The binder covers a mostly helical surface of glutamyl-tRNA amidotransferase, where many acidic side chains lie among lysines, leucines and tyrosines, next to a short loop.

Target sequence: MWRNKIKVDADEALKLGDSEKVGVLRYLISIIDKKALTLPPDLMTEKDELGVLQKELKNKQEAREMFEKGNRVDLVAQQDYEIELLQQYLPKAMEETELEKIVDEVMLGETVFGNIMREVGKIVVGRADGGQVAQMVKAKLS

Starting nanobody sequence: QVQLVESGGGLVQAEGSLRLSCLVSGDDFGLLFNGWYRQAPGKQREFVARILRTKYPSYADSVRGRFTISKDNSKKTLYLQMGSLQPEDTAVYYCRLGSTPDYWGQGTQVTVSS

The two are predicted to dock like this:
């Protein structure tokens, strides 16, 4: 169950004095537990946990967009941290770290957005969303 | 396998500066989080600084304003610029990548004399 993994990670963060990480992970546990209370005892599944986490990811992405439009760089950074931490508990098509490595290597030899996108596309071959790749490249060009 | 090698530690006088480096080797990729931690003699290891792939840093309150974390993806290196050092900053400093699986360096000693 994802809840148990999140709890172990929260306990470690507490021992390390990482209060921001503790706060995020304990909040994730709380929304999972809240969902479990709407179900008969012991009927909470991993699918239910993933559904809770996926909804929360969407909520955080929407908040990030709002803060970005308001030029709140500090709040965008906070949302990016929480989003990346949450994503560690969600299934993925291609890991952002693998995609970032590919993008970084391409950008050693290419500086023009269109050329970067073309070269990355050849390597990932449908394993990564084109919008995700574009956002990553734009962020690294800024 | 990922390996982390810290360097740049040493002896420095109070109010001095040091720059720590963490070279990442093995799997050449940017992990989700890159951070620095420290452990003083007889104390628990504690969080110092973290930087996202988007280059937004976070700091422990005790070091905010004095330390600067940075990352050079082309050199696969994480940095910690430490300024206005005080004796209480004396510790072994560790870099860390990811959260599952978790990769730690061997540490580098920083000693700040009064």
């Amino acid at each position: 169950m994802w809840r148990n993994k999140i709890k172990v990670d929260a306990d470690e963060a507490l021992k390390l004095g990482d209060s921001e990480k503790v706060g995020v992970l304990r909040y994730l546990i709380s929304i999972i537990d809240k969902k479990a209370l709407t179900l008969p005892p012991d009927l909470m599944t991993e699918k239910d946990e993933l559904g809770v986490l996926q909804k929360e990811l969407k909520n955080k992405q929407e908040a990030r967009e709002m803060f970005e439009k308001g030029n709140r760089v500090d709040l965008v950074a906070q949302q990016d941290y929480e989003i990346e931490l949450l994503q560690q508990y969600l299934p993925k098509a291609m890991e952002e770290t693998e995609l970032e490595k590919i993008v970084d290597e391409v950008m050693l030899g290419e500086t023009v957005f269109g050329n970067i996108m073309r070269e990355v596309g050849k390597i990932v071959v449908g394993r990564a969303d084109g919008g995700q790749v574009a956002q990553m490249v734009k962020a690294k060009l800024s | 396998q990922v390996q982390l090698v810290e360097s740049g530690g040493g002896l420095v006088q109070a109010e001095g500066s040091l720059r720590l480096s963490c070279l990442v080797s093995g799997d050449d990729f940017g992990l989700l989080f890159n951070g620095w931690y420290r452990q003083a003699p007889g104390k628990q290891r504690e969080f110092v600084a973290r930087i996202l792939r988007t280059k937004y840093p976070s700091y422990a309150d005790s070091v905010r304003g004095r330390f600067t974390i940075s990352k050079d993806n082309s050199k696969k290196t994480l940095y910690l610029q430490m300024g206005s050092l005080q004796p209480e900053d004396t510790a072994v400093y560790y870099c860390r990548l990811g959260s599952t699986p978790d990769y730690w360096g061997q540490g580098t000693q920083v000693t700040v004399s009064s």

All structures and binding effects here are computed predictions, not experimental measurements. Residues are numbered sequentially along each chain, and substitutions always refer to the binder, whose binding loops are CDR1, CDR2 and CDR3. The starting design has no reliable bound pose.

## Design 1

Our calculations indicate that Asp28Lys + Arg53Ile + Thr100Arg favors complex formation relative to the start. A defined pose emerges: Arg100 in CDR3 forms a salt bridge with target Asp9 and rests against target Lys5 and Tyr89. Ile53 in CDR2 meets target Glu84 through packing and a backbone hydrogen bond, while Lys28 in CDR1 makes no lasting contact. All three are carried forward, their separate contributions unknown.

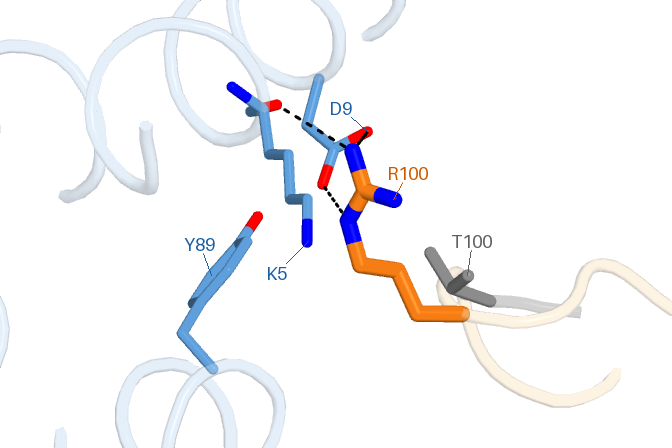
Thr100Arg near target Lys5, Asp9 and Tyr89, with the old side chain gray, the new one orange and target residues blue. Dashes in these pictures mark polar contacts in a single prediction; some don't hold up in repeat predictions, and the text doesn't count them.

## Design 2

Predicted affinity following Ile53Leu turns out far lower than that of design 1, and the pose becomes uncertain. Leucine could make the same backbone hydrogen bond to target Glu84, so the contacts do not explain the loss. Isoleucine's branching near the backbone may help shape CDR2.

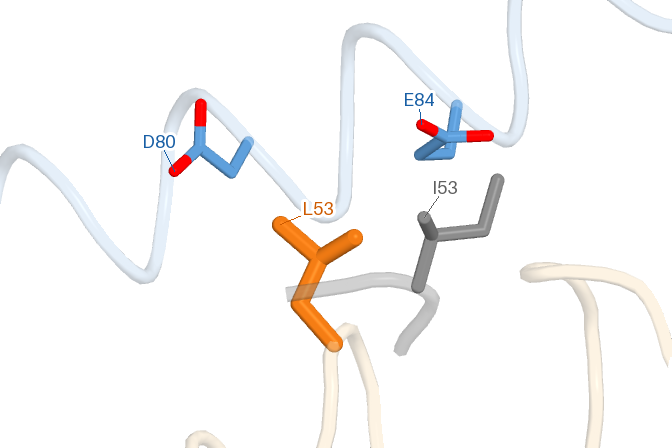
Ile53Leu beside target Asp80 and Glu84.

## Design 3

Relative to the best design so far, Phe33Tyr + Arg50Gln + Tyr56Leu is predicted to bind far worse, with no dependable pose. In CDR2, glutamine cannot reproduce the salt bridges from Arg50 to target Asp18 and Glu20. The packing of binder Phe33 against target Leu85 and Gln88, and of binder Tyr56 against target Ala77, may also suffer.

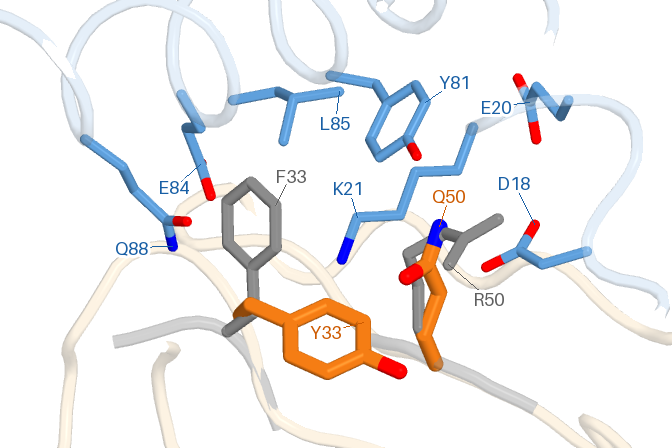
Phe33Tyr + Arg50Gln overlaid on the earlier pose, near target Asp18, Glu20 and Leu85.

## Design 4

With design 1 as the baseline, Leu31Ile + Phe33Tyr + Arg50Phe + Tyr56Trp sharply lowers computed affinity and leaves the binding mode unresolved. Binder Leu31 has no stable contact to lose. Phenylalanine at binder position 50 might still lean on target Tyr81, but offers the nearby acids no positive charge.

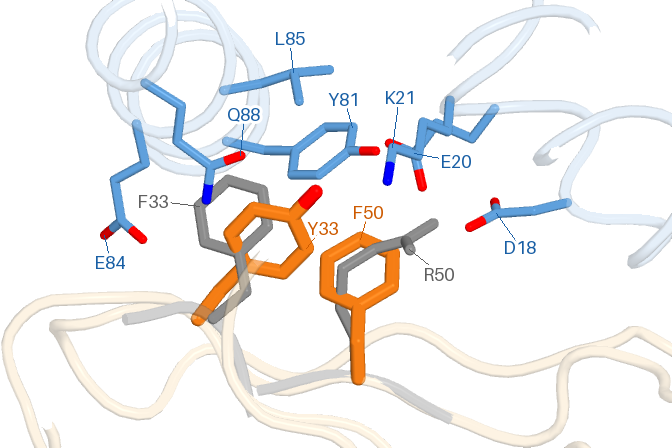
Phe33Tyr + Arg50Phe overlaid on the earlier pose, near target Asp18, Glu20 and Tyr81.

## Design 5

Our calculations indicate that Thr54Pro + Ser99Ile + Arg100Phe strongly disfavors complex formation, and no clear pose remains. The hydrophobic replacements in CDR3 can keep neither Ser99's hydrogen bond to target Gln88 nor Arg100's salt bridge to target Asp9. Proline may also constrain CDR2.

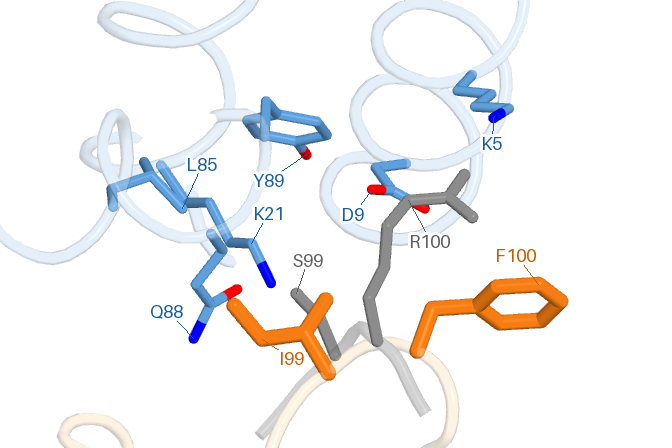
Ser99Ile + Arg100Phe overlaid on the earlier pose, near target Asp9, Gln88 and Tyr89.

## Design 6

Modelled affinity following Phe33Lys turns out far lower, with no settled pose. A flexible, charged side chain replaces the CDR1 ring that lies against target Leu85 and Gln88, so the loss suggests that this spot prefers nonpolar packing.

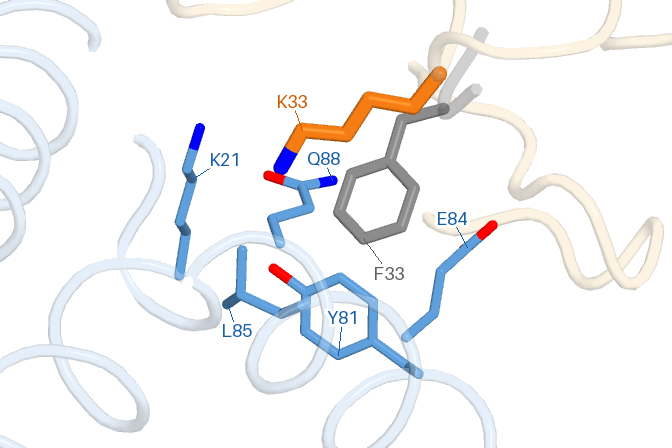
Phe33Lys near target Tyr81, Glu84, Leu85 and Gln88.

## Design 7

Relative to design 1, Leu31Ser + Thr54Asp + Arg96Lys + Ser99Thr is expected to bind far worse and cannot be placed reliably. Binder Asp54 would bring negative charge near target Asp80 and Glu84. In CDR3, Lys96 keeps its charge but may lack the reach for arginine's salt bridge to target Glu12.

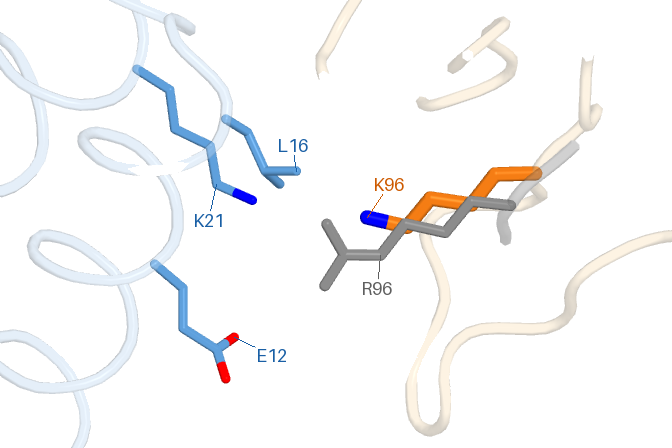
Arg96Lys near target Glu12, Leu16 and Lys21.

## Design 8

Against the same baseline, Arg50Ile + Ile53Val + Thr54Ser + Ser99Ile greatly lowers predicted affinity and leaves the pose in doubt. The new isoleucines cannot supply the salt bridges to target Asp18 and Glu20 or a side-chain hydrogen bond to target Gln88, plausibly accounting for part of the loss.

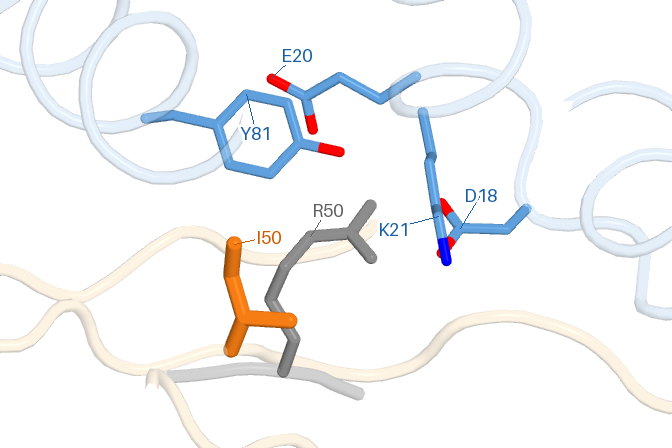
Arg50Ile near target Asp18, Glu20 and Tyr81.

## Design 9

Our calculations indicate that Gly98Glu favors complex formation. Glycine at this CDR3 position only grazes target Gln88, whereas glutamate forms a salt bridge with target Lys21. Binder Arg100 also gains a hydrogen bond to target Tyr89. These gains apparently outweigh the like charge of nearby target Asp18 and two lost contacts: binder Ile53's hydrogen bond to target Glu84 and binder Arg100's packing against target Lys5. The substitution is carried forward.

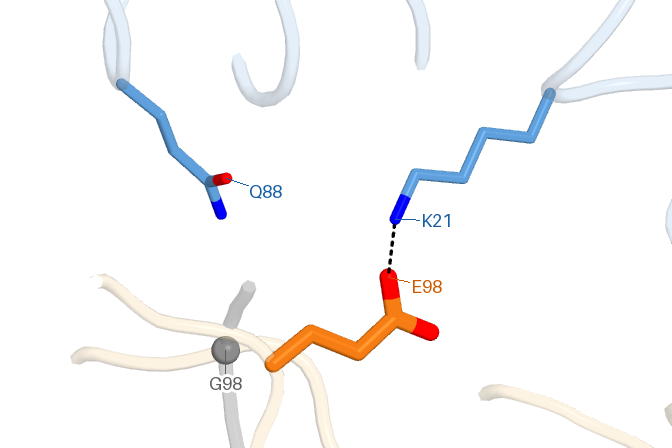
Gly98Glu with target Lys21 and Gln88.

## Design 10

Computed affinity following Leu52Glu + Thr54Arg + Ser58Thr + Arg96Lys turns out far below that of design 9, without a trustworthy pose. Leu52 in CDR2 sits against target Asp80 and Tyr81, where glutamate probably trades packing for repulsion. The salt bridge from binder position 96 to target Glu12 may weaken too.

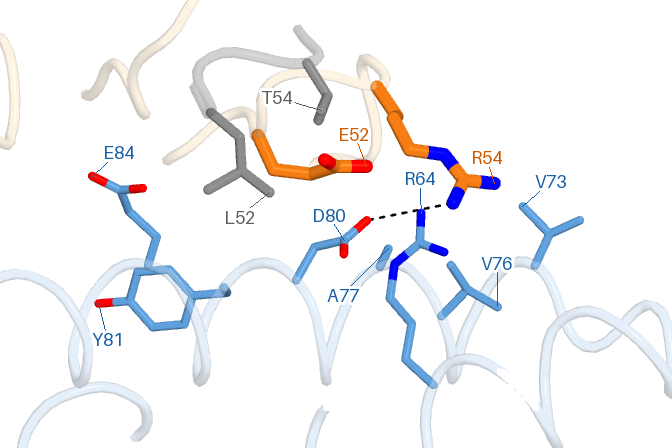
Leu52Glu + Thr54Arg near target Asp80, Tyr81 and Glu84.

## Design 11

Relative to the best design so far, Arg50Tyr + Ile53Thr + Arg96Asn + Arg100Tyr is predicted to bind far worse, with no defined placement. The three arginines pair with target Asp18, Glu12 and Asp9, respectively, so neutral replacements probably remove much of the attraction to this acidic surface.

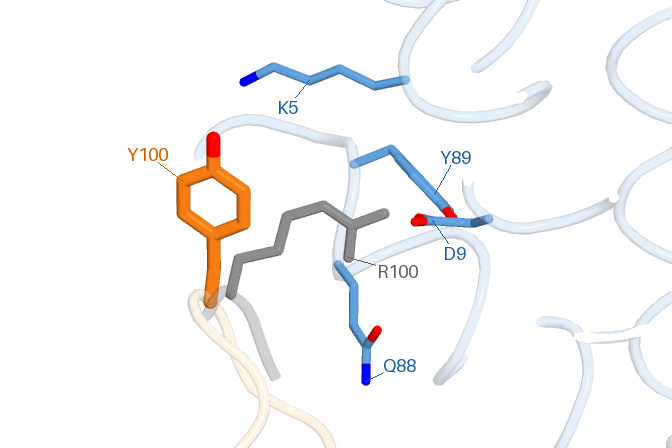
Arg100Tyr overlaid on the earlier pose, near target Asp9 and Tyr89.

## Design 12

With design 9 as the baseline, Arg50Lys + Ser58Gly + Glu98Gln + Arg100Tyr steeply lowers modelled affinity, and the pose is unresolved. CDR3 loses the charges that pair with target Lys21 and Asp9, which obscures whether lysine could serve at binder position 50.

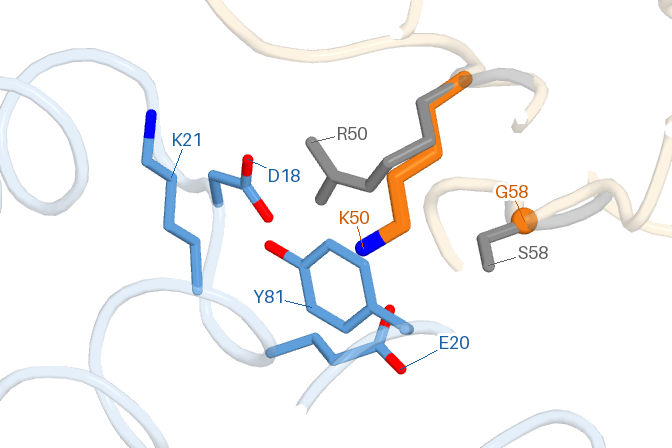
Arg50Lys + Ser58Gly overlaid on the earlier pose, near target Asp18 and Glu20.

## Design 13

Our calculations indicate that Phe33Ile + Ile53Pro + Tyr56Gly + Glu98Asp strongly disfavors complex formation, leaving no credible pose. In CDR2, glycine removes the ring resting on target Ala77, and proline may distort the backbone beside target Glu84. The shorter binder Asp98 may reach target Lys21 less easily.

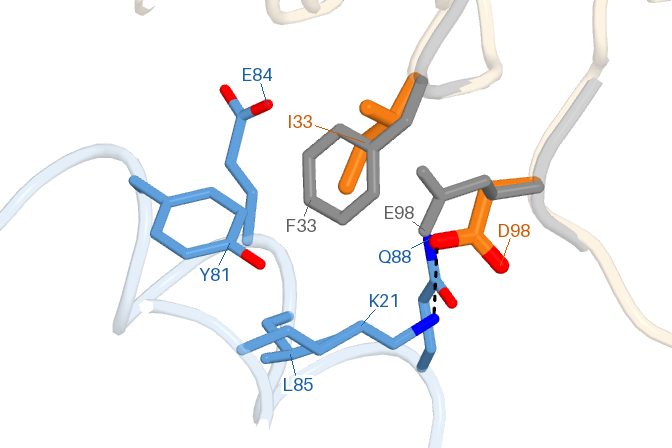
Phe33Ile + Glu98Asp near target Lys21, Tyr81 and Glu84.

## Design 14

Predicted affinity following Arg50Tyr + Ser58Met + Arg96Gln + Asp102Asn turns out far lower, and the binder's placement is uncertain. Removing the arginines that pair with target Asp18 and Glu12 probably outweighs any relief from neutralizing binder Asp102 near target Glu12.

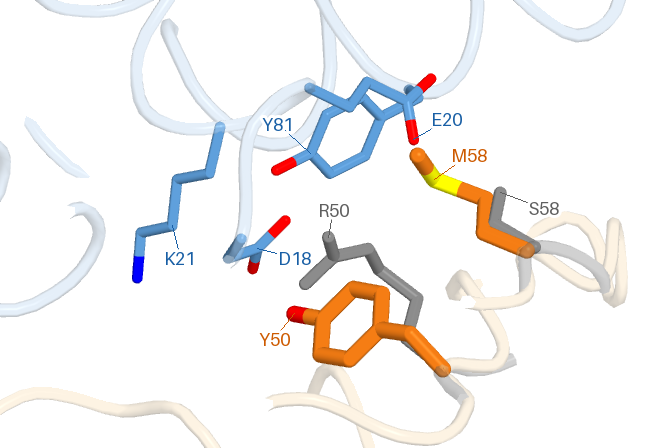
Arg50Tyr + Ser58Met overlaid on the earlier pose, near target Asp18, Glu20 and Tyr81.

## Design 15

Relative to design 9, Phe33Gly + Thr54Ala + Ser58Gly + Asp102Thr is expected to bind worse. Binder Gly33 gains a backbone hydrogen bond to target Glu84 but gives up the ring's packing against target Tyr81, Glu84, Leu85 and Gln88, a likely cost. Binder positions 58 and 102 make no persistent contact, and Ala54 only brushes target Asp80.

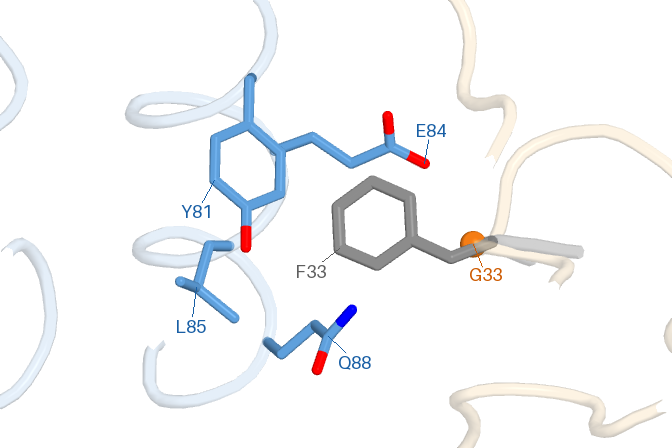
Phe33Gly facing target Tyr81, Glu84, Leu85 and Gln88.

## Design 16

Against the best design so far, Phe33Ile + Asn34Leu + Leu52Phe + Thr54Ser greatly raises predicted affinity. Binder Phe52 keeps leucine's contacts with target Asp80 and Tyr81 and adds Glu84, while binder Ile33 covers just target Tyr81 and Glu84. Binder Leu34 and Ser54 have no steady partners.

Elsewhere, binder Tyr56 extends to target Val73 and Asp74, and binder Ile53 leaves target Glu84. Binder Arg100 gains packing against target Gln88 but loses its hydrogen bond to target Tyr89. A better fit of CDR2 along the helix may explain the gain, though no substitution is tested alone. All four are carried forward.

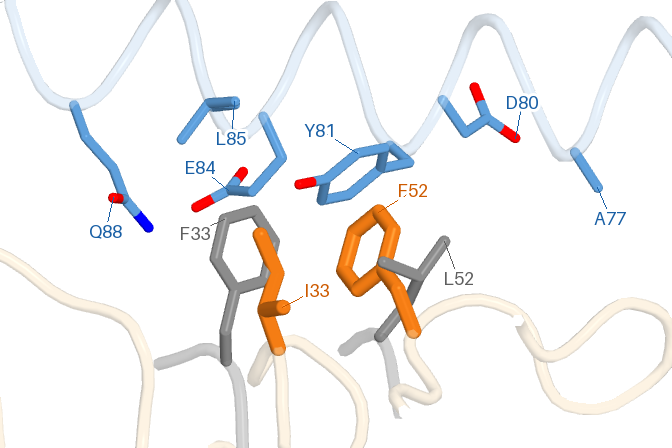
Phe33Ile + Leu52Phe near target Asp80, Tyr81 and Glu84.

## Design 17

Our calculations indicate that Ile33Met + Phe52Thr + Ser99Thr + Arg100Thr disfavors complex formation relative to design 16. Binder positions 33 and 99 keep their contacts, but the small Thr52 reaches only target Tyr81. Binder Thr100 hydrogen-bonds to target Gln88, probably a poor exchange for arginine's packing and its salt bridge to target Asp9.

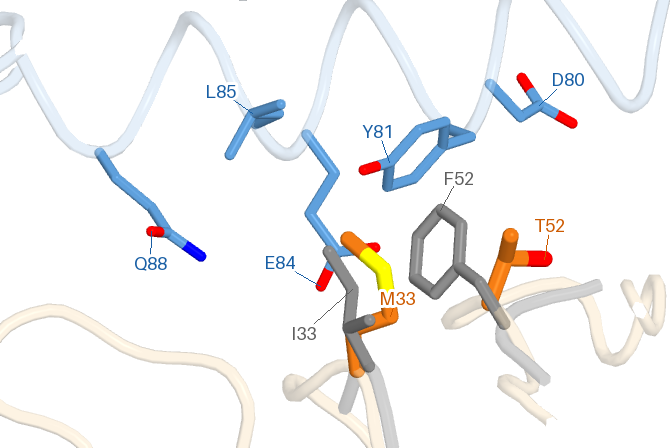
Ile33Met + Phe52Thr near target Asp80, Tyr81 and Glu84.

## Design 18

Computed affinity following Asp102Arg turns out far lower than that of design 16. This CDR3 charge reversal removes a like-charge pairing with target Glu12, yet the arginine finds no stable partner. Binder Arg50 loses its salt bridge to target Glu20, and both it and binder Ile33 lose contact with target Tyr81, although binder Ile53 regains its hydrogen bond to target Glu84. The harm therefore appears indirect, through a shifted interface.

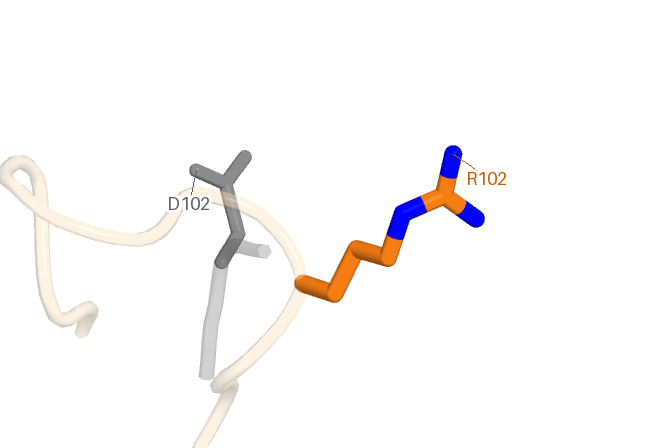
Asp102Arg with the earlier binder overlaid on the new pose and no target residue close enough to draw.

## What the predictions favor

The best design overall is design 16, which combines the substitutions of designs 1, 9 and 16 and is predicted to bind far better than the start, through a well-defined interface.

Final sequence: QVQLVESGGGLVQAEGSLRLSCLVSGDKFGLLILGWYRQAPGKQREFVARIFISKYPSYADSVRGRFTISKDNSKKTLYLQMGSLQPEDTAVYYCRLESRPDYWGQGTQVTVSS

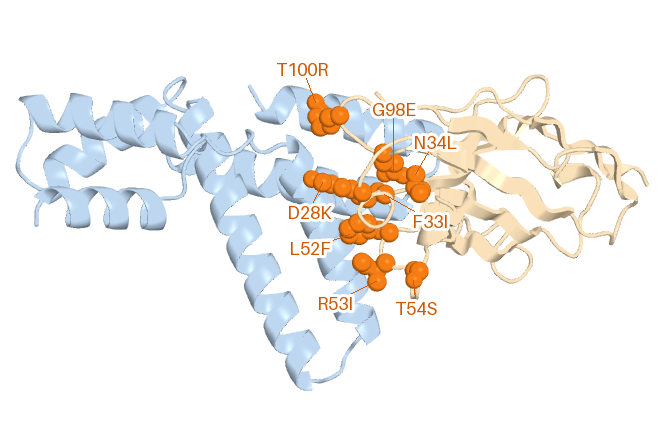
The final complex, with the target pale blue, the binder pale orange and side chains that differ from the start as orange spheres.

The predictions favor charges matched to individual partners: binder Arg50 to target Asp18 and Glu20, binder Arg96 to target Glu12, binder Arg100 to target Asp9, and binder Glu98 to target Lys21. Of these, only Glu98 is tested in isolation.

They also favor hydrophobic and aromatic side chains along the target helix from Val73 to Glu84, supplied by binder Ile33, Phe52, Ile53 and Tyr56. Binder Ser58 adds a hydrogen bond to target Glu20. The binder's framework residues Tyr37, Arg45 and Phe47, never varied, engage target Leu16.

Single substitutions argue against lysine at binder position 33, leucine at 53 and arginine at 102, even though the last two look conservative or complementary. Combined substitutions suggest avoiding neutral replacements for the interface arginines, glycine at 33 or 56, and small polar or acidic side chains at 52.